Tuning an antibody Fv against Microviridae VP5

A lone tryptophan sits on a strand of our target, the Microviridae protein VP5, in a site it shares with several acidic side chains, an arginine and a short hydrophobic stretch. Our binder is an antibody Fv, with a heavy chain (HC) and a light chain (LC).

Here is the target: MILNIYAIRDTKSGYMNPTFELNDAVAMRNFQYACQQTDSMLFACASDFELYQIGWYNTETGSIEDGIPHRFLCSGTDAVMAELNKKE

And here is the starting antibody: VH: EVKLVESEGGLVQPGSSMKFSCTASGFTFSDYFMAWVRQVPGKGLEWVANINLAGSSSDYLDSLKSRFIISRDNAKNILYLQMSSLKSEDTATYYCAREGQGLSLEYWGQGTTLTVSS VL: DIVMTQSQKFMSTSVGDRVSVTCKASQNVKKRLAWYQQKPGQSPKALIYSASRRHSGVPDRFTGSGSGTDFTLTINNVQSEDLAYFCQQTRSTVWTFGGGTKLEIK

Predicted starting complex, target first:
Amino acid sequence: MILNIYAIRDTKSGYMNPTFELNDAVAMRNFQYACQQTDSMLFACASDFELYQIGWYNTETGSIEDGIPHRFLCSGTDAVMAELNKKE
Amino acid sequence: EVKLVESEGGLVQPGSSMKFSCTASGFTFSDYFMAWVRQVPGKGLEWVANINLAGSSSDYLDSLKSRFIISRDNAKNILYLQMSSLKSEDTATYYCAREGQGLSLEYWGQGTTLTVSS
Amino acid sequence: DIVMTQSQKFMSTSVGDRVSVTCKASQNVKKRLAWYQQKPGQSPKALIYSASRRHSGVPDRFTGSGSGTDFTLTINNVQSEDLAYFCQQTRSTVWTFGGGTKLEIK
């Protein structure tokens, strides 16, 4: 199967450790959850963080393909605002 | 389940403006990149624009960038295409589409026709 | 822009045949290639992503192959409703389509 490679970019320090997710929906859900953890930097400084797809991973061959330019999904601010809109 | 419904098309004169909307249902709209693609009858497909999850970043076909604006309202589940300074070569069927696996366009609306004629 | 070329605009075939639709990219697009089917009066339907992966619900009579610049969609057991096929590169903006290949079923 093909997994997408995602990373959160800290605009102050660079890309955090990547994750391997099935699709954008899973990556977005995990990013939104991380931005809601009140004792995390992602909560305290959400505007500093951005979610990107940086590549693809083939689980059958072990090969990695880069996604350059990186595909920008949303900011931490966008993720927080999206969650507030769901709550009405 | 997944449904994309474009607004009604029309016949307009060159130089006019028009705005298409696309109403999405059956999925979490804000989790997906959305796109517009157009097709002249009997011809190939032309990618017009796409927009990221939050609507904060968009890409366009270079020749259309000065006249077309893609936007989205995630609260209402609506994708938009604002078209200005329309020309006869903009006559086409316009499709709303949802990006998915491998950046392919997995779901398409039924299309809406714009005719630009004097 | 990456130009996508489908050199055969029309192909004649018969129900039950095996046909190959080709697509050539002007630049190396690795495996970033999608295939779509379109029936008359209908919107396109996604068949293949990443050159060779079938979308959910797509029959295994559709097989994608190739990488780099040369790609093939192989259609086994052609049905009476198989119509037009388009490739699209998904490597870089502006995600360009091929001109399409129409099957005429005899």

Every structure and outcome we discuss is computed, so real binding may differ. Numbering runs sequentially along each chain, and residues without an HC or LC label belong to VP5.

At the start, the HC loops lie against Ala25, Met28, Asp78 and the strand from Arg71 to Leu73. Basic LC residues face Glu60, Glu65 and Asp66, and both chains touch the tryptophan, Trp56. Each trial mutates the best design so far, the template, and is judged against it.

Trial 1. HC F33Y, in CDR-H1, is predicted to impair binding severely. HC Phe33 rests against Arg71 and Leu73, whereas the tyrosine variant cannot be placed reliably. There may be no room for the added hydroxyl, but we have no trustworthy contacts to check that against.

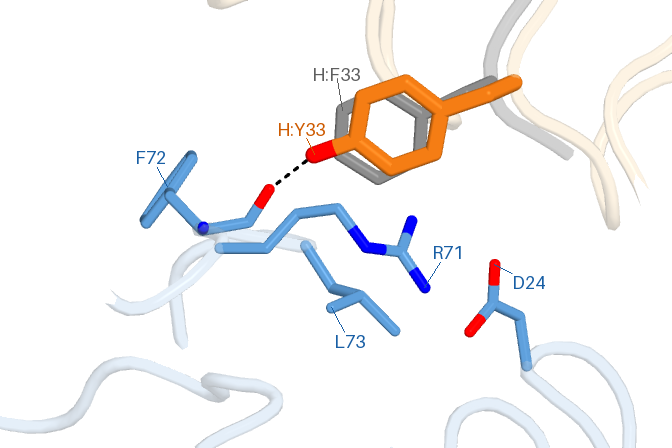
HC F33Y is shown with the old side chain in gray, the new one in orange, and target residues Asp24, Arg71, Phe72 and Leu73 in blue. Here and below, any dashes link polar atoms that lie close in one sampled model; only those that persist from model to model count as bonds in the text.

Trial 2. With LC R53T, in CDR-L2, computed binding holds about level. The arginine lies against Ile2 and forms a salt bridge with Glu60, while threonine only grazes Ile2. New hydrogen bonds, from HC Ser56 to Asp78 and from the LC Lys31 backbone to Glu65, may offset the loss. We keep the template.

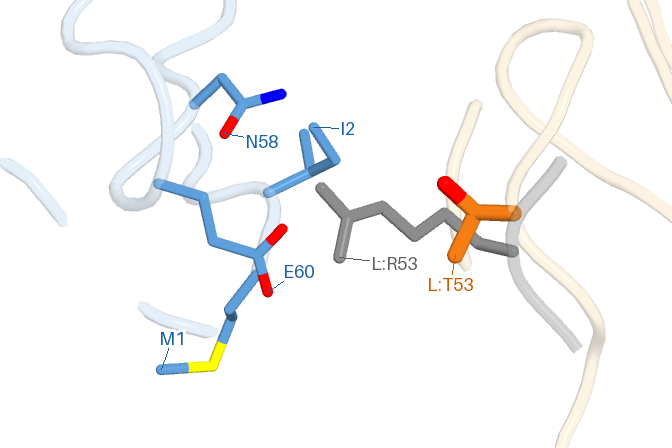
LC R53T is shown with target residues Met1, Ile2, Asn58 and Glu60.

Trial 3. HC S56G, in CDR-H2, leaves predicted binding essentially unchanged. The serine only brushes Phe72 and Asp78, so there is probably little to lose. Glycine makes no lasting contact, and although a salt bridge appears between HC Glu99 and Arg71, the mutation is not kept.

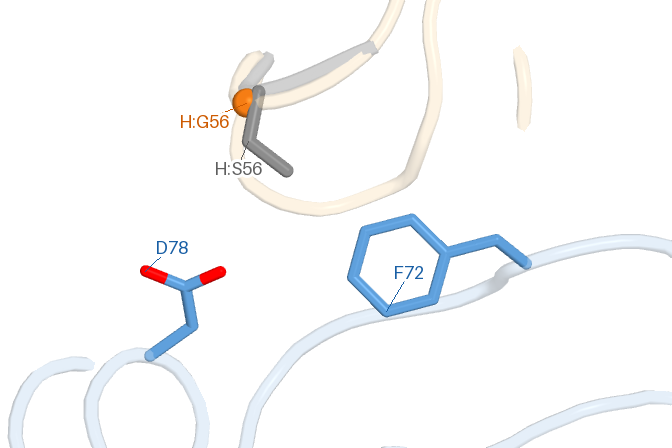
HC S56G appears beside target residues Phe72 and Asp78.

Trial 4. LC R53Y is predicted to improve binding. Tyrosine preserves the packing against Ile2 and replaces the salt bridge to Glu60 with a hydrogen bond. A rigid ring tipped with a hydroxyl plausibly serves this pair of neighbours, one greasy and one acidic, better than a flexible arginine. This becomes the template.

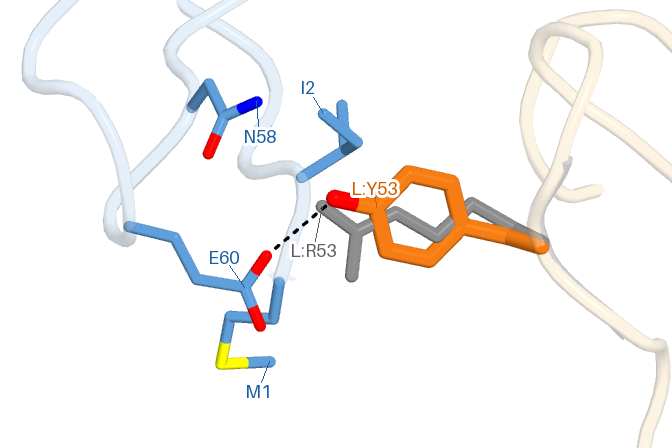
LC R53Y is drawn among target residues Met1, Ile2, Asn58 and Glu60.

Trial 5. With LC Y53L, computed binding goes down. Leucine still meets Ile2 but cannot hydrogen bond to Glu60, which suggests that the hydroxyl matters. The other chain shifts too: HC Asn52 and HC Leu53 lose hydrogen bonds to the backbone of Phe72 and Leu73, respectively, while HC Ser56 gains one to Asp78. Tyrosine stays.

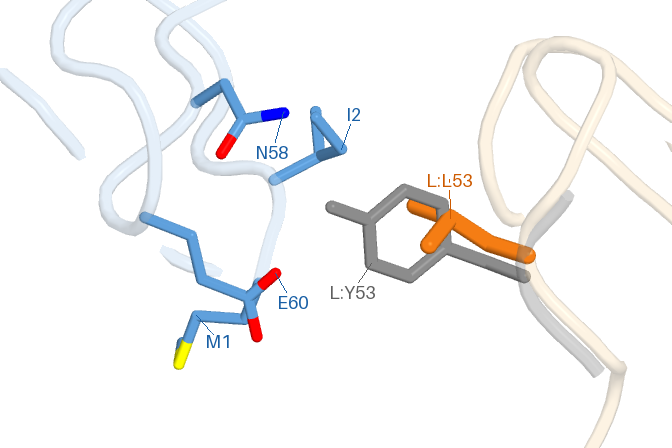
LC Y53L is shown near target residues Met1, Ile2, Asn58 and Glu60.

Trial 6. The pair HC Q101N/LC K30R sends computed binding up. In CDR-H3, neither glutamine nor asparagine holds a steady contact with VP5. In CDR-L1, arginine does what lysine does, leaning on Glu65 and pairing with Asp66. Elsewhere, HC Asn52 loses its bond to the Phe72 backbone. These contacts do not explain the gain, and we cannot credit either mutation alone. Both enter the template.

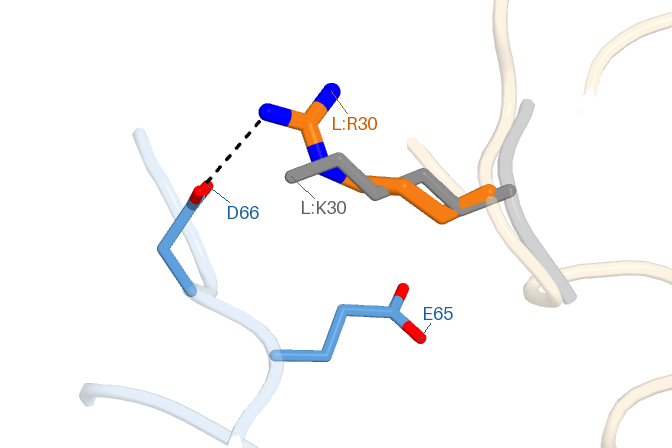
LC K30R is shown with target residues Glu65 and Asp66.

Trial 7. HC L103N, in CDR-H3, is predicted to impair binding. Leucine nestles against both Trp56 and Arg71. Asparagine stays with Arg71 and even hydrogen bonds to it, but gives up the tryptophan. Nonpolar contact with that ring seems worth more than the new bond, and we retain leucine.

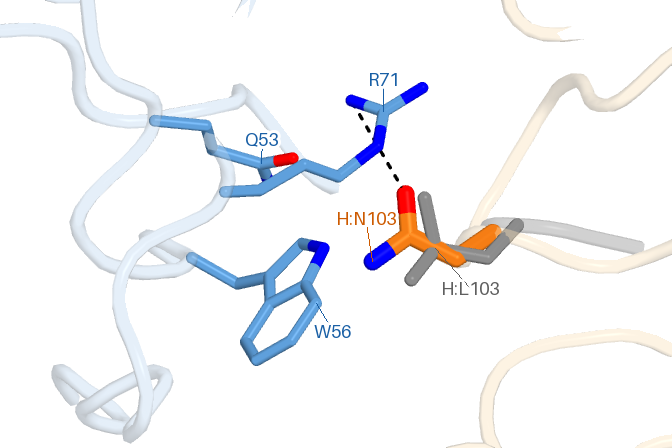
HC L103N appears with target residues Gln53, Trp56 and Arg71.

Trial 8. For LC R91L, in CDR-L3, computed binding goes down sharply. Arginine supplies a salt bridge to Asp66 and a hydrogen bond to the Ile68 backbone. Leucine can make neither, and merely skims Ile68 and Pro69. HC Leu53 also stops packing against Leu73, and the template's salt bridge from HC Glu99 to Arg71 breaks, so the cost may be spread across both chains. The template stands.

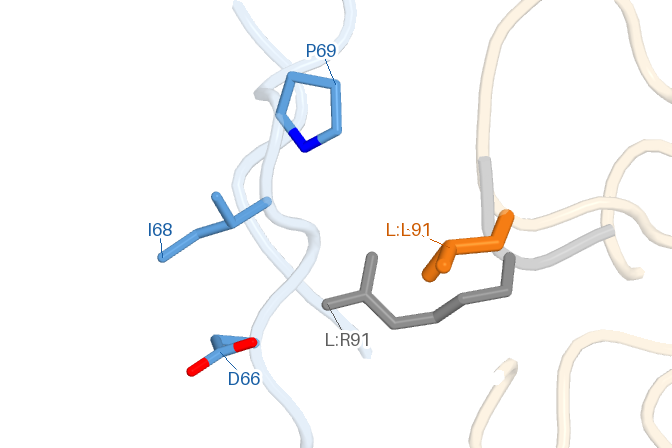
LC R91L is drawn beside target residues Asp66, Ile68 and Pro69.

Trial 9. LC R32S, in CDR-L1, is predicted to impair binding greatly. This arginine lies against Trp56 and Glu65 and pairs with the glutamate's charge. Serine, short and neutral, hardly reaches either, which probably accounts for the drop. Meanwhile, LC Arg91 moves its hydrogen bond from the backbone of Ile68 to that of Asp66. We discard the mutation.

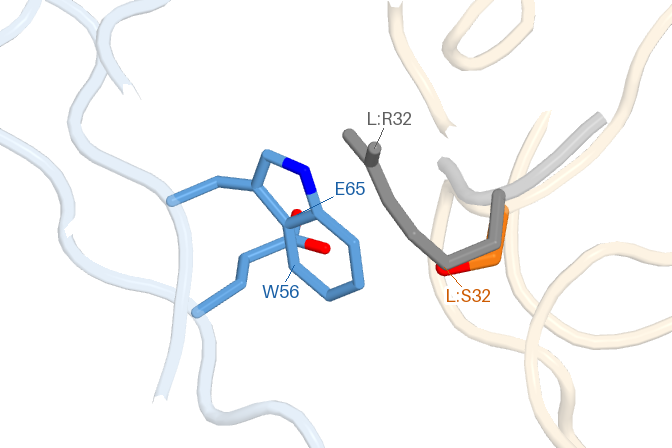
LC R32S is shown with target residues Trp56 and Glu65.

Trial 10. With LC R32G, computed binding again goes far down, and no dependable arrangement of the complex emerges. Glycine may loosen the loop, but the simplest reading of both substitutions is that this position needs arginine's reach and charge. LC Arg32 remains.

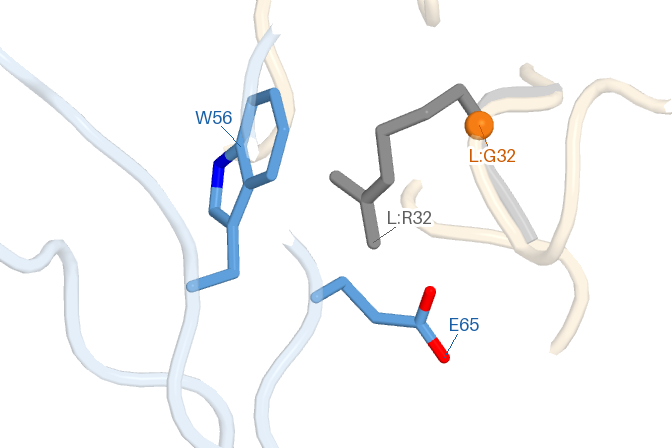
LC R32G appears next to target residues Trp56 and Glu65.

Trial 11. HC F33L/E99D is predicted to impair binding by a wide margin. Where phenylalanine presses against Arg71 and Leu73, leucine makes only glancing contacts. In CDR-H3, aspartate keeps the salt bridge to Arg71 but sits near the like charge of Asp24. HC Leu103 comes off Arg71, while HC Asn52 gains contact with Phe72, and HC Asn101 with Asn23 and the Asp24 backbone. Poorer packing, repulsion or both could be responsible, and neither mutation is kept.

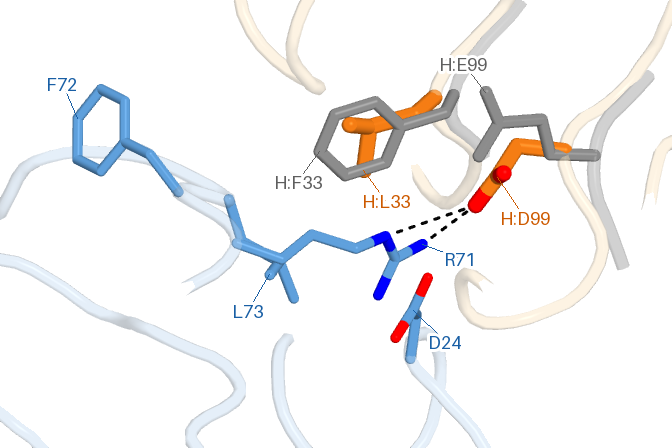
HC F33L/E99D is shown with target residues Asp24, Arg71, Phe72 and Leu73.

Trial 12. LC S50K, in CDR-L2, brings computed binding down. Serine scarcely meets Ile2, whereas lysine forms a salt bridge with Glu65. HC Asn101 also reaches Asn4, and LC Arg32 bonds to the Asp66 backbone. However, LC Arg30 no longer lies against Glu65, and Arg71 loses both its bridge to HC Glu99 and its packing with HC Leu103. Another cation at an already engaged glutamate may pull the interface out of register. We keep serine.

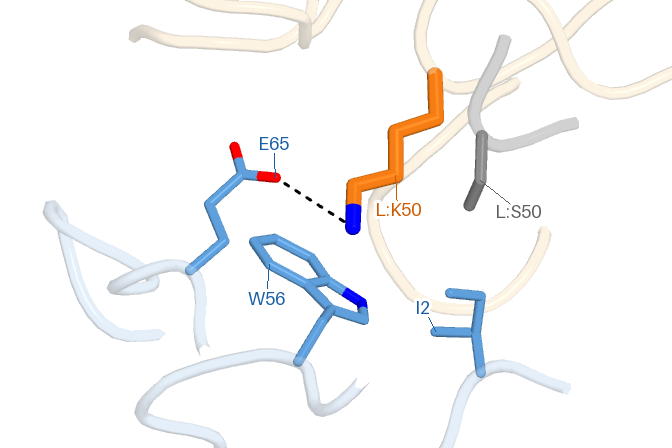
LC S50K is drawn with target residues Ile2, Trp56 and Glu65.

Trial 13. With HC A54G, in CDR-H2, computed binding goes up. Alanine rests on Asp78, while glycine makes only faint contact with Leu73, Cys74 and Asp78. Elsewhere, HC Asp31 gains packing against Met28, and LC Arg30 adds a salt bridge to Glu65 and a hydrogen bond to the Asp66 backbone, though LC Arg91 loses its bridge to Asp66. Removing the methyl group perhaps lets the antibody settle into a better fit. This is our new template.

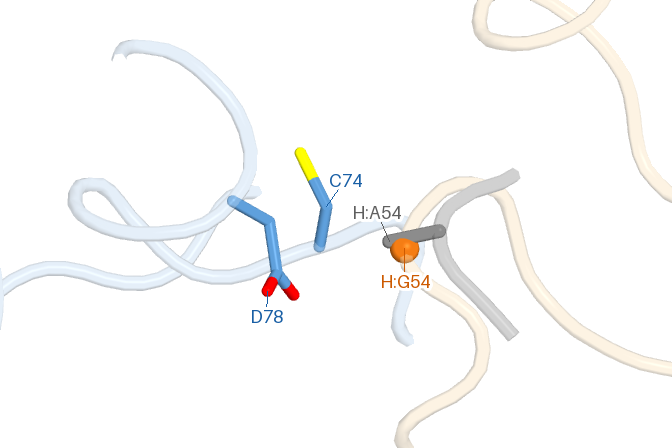
HC A54G appears beside target residues Cys74 and Asp78.

Trial 14. HC S57Q, also in CDR-H2, makes no appreciable difference to predicted binding. Both side chains lie against Phe72, and the longer one finds no additional partner. The template keeps its serine.

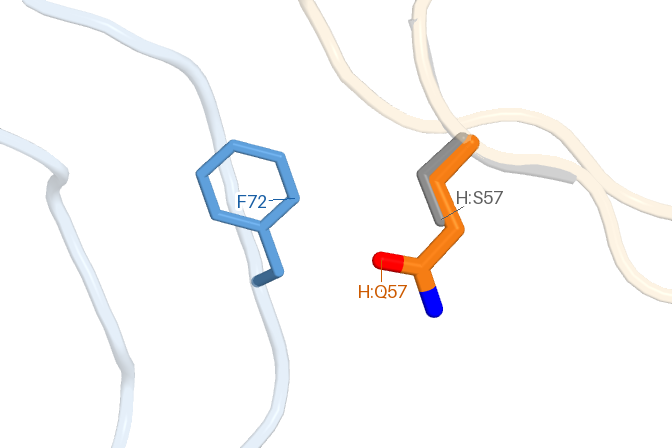
HC S57Q is shown with target residue Phe72.

Trial 15. HC L105H, in CDR-H3, is predicted to impair binding heavily. Neither residue has a stable contact with VP5, so the effect is presumably indirect, perhaps a reshaping of the loop by the more polar histidine. HC Glu99 loses its bridge to Arg71, HC Leu103 its packing there, and LC Arg30 its bridge to Glu65. New contacts from HC Asn52 to Phe72 and from HC Asn101 to Asn23 and Asp24 evidently do not compensate. Leucine stays.

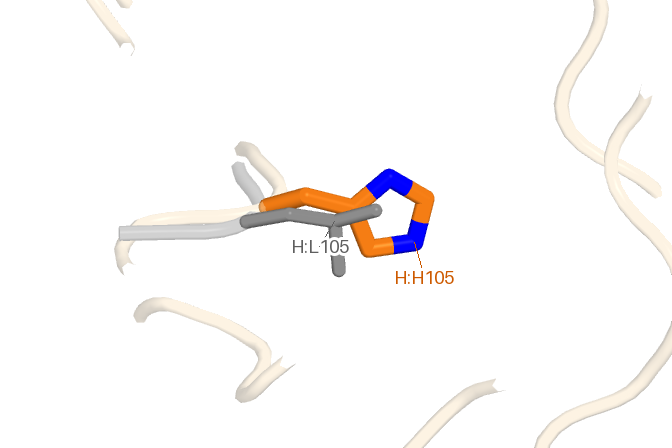
HC L105H is shown with no target residue near enough to draw.

Our best design is therefore the template from trial 13, carrying HC A54G/Q101N and LC K30R/R53Y. Its predicted binding is far better than that of the starting antibody, and its interface is modelled with confidence.

Here is its sequence: VH: EVKLVESEGGLVQPGSSMKFSCTASGFTFSDYFMAWVRQVPGKGLEWVANINLGGSSSDYLDSLKSRFIISRDNAKNILYLQMSSLKSEDTATYYCAREGNGLSLEYWGQGTTLTVSS VL: DIVMTQSQKFMSTSVGDRVSVTCKASQNVRKRLAWYQQKPGQSPKALIYSASYRHSGVPDRFTGSGSGTDFTLTINNVQSEDLAYFCQQTRSTVWTFGGGTKLEIK

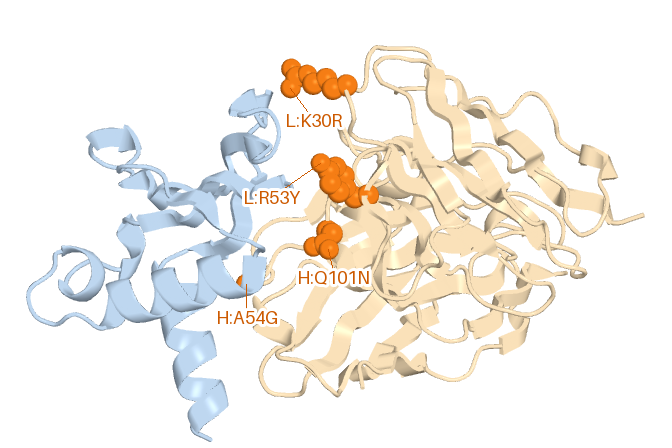
The whole final complex is shown with VP5 in pale blue, the antibody in pale orange, and the side chains that differ from the start as orange spheres.

So what does VP5 want from a binder? Around Trp56, Arg71 and Leu73, the predictions favor nonpolar packing from HC Phe33 and HC Leu103, with HC Glu99 answering the arginine's charge. In CDR-H2, HC Asn52 and HC Leu53 hold the Leu73 backbone, glycine is preferred to alanine at HC 54, and HC 56 and HC 57 tolerate the changes tried. Along Glu65, Asp66 and Ile68, the favored design presents long, positive hydrogen bond donors: arginines at LC 30, LC 32 and LC 91, with the clearest evidence for the last two. At LC 53, tyrosine does best, engaging both Ile2 and Glu60.

The predictions argue against trading LC Arg32 or LC Arg91 for shorter neutral residues, adding a hydroxyl to HC Phe33, putting a lysine at LC 50, or making HC Leu103 or HC Leu105 more polar, even though the latter has no steady contact with VP5. In these models, a new hydrogen bond or salt bridge has to be weighed against whatever the rest of the interface gives up.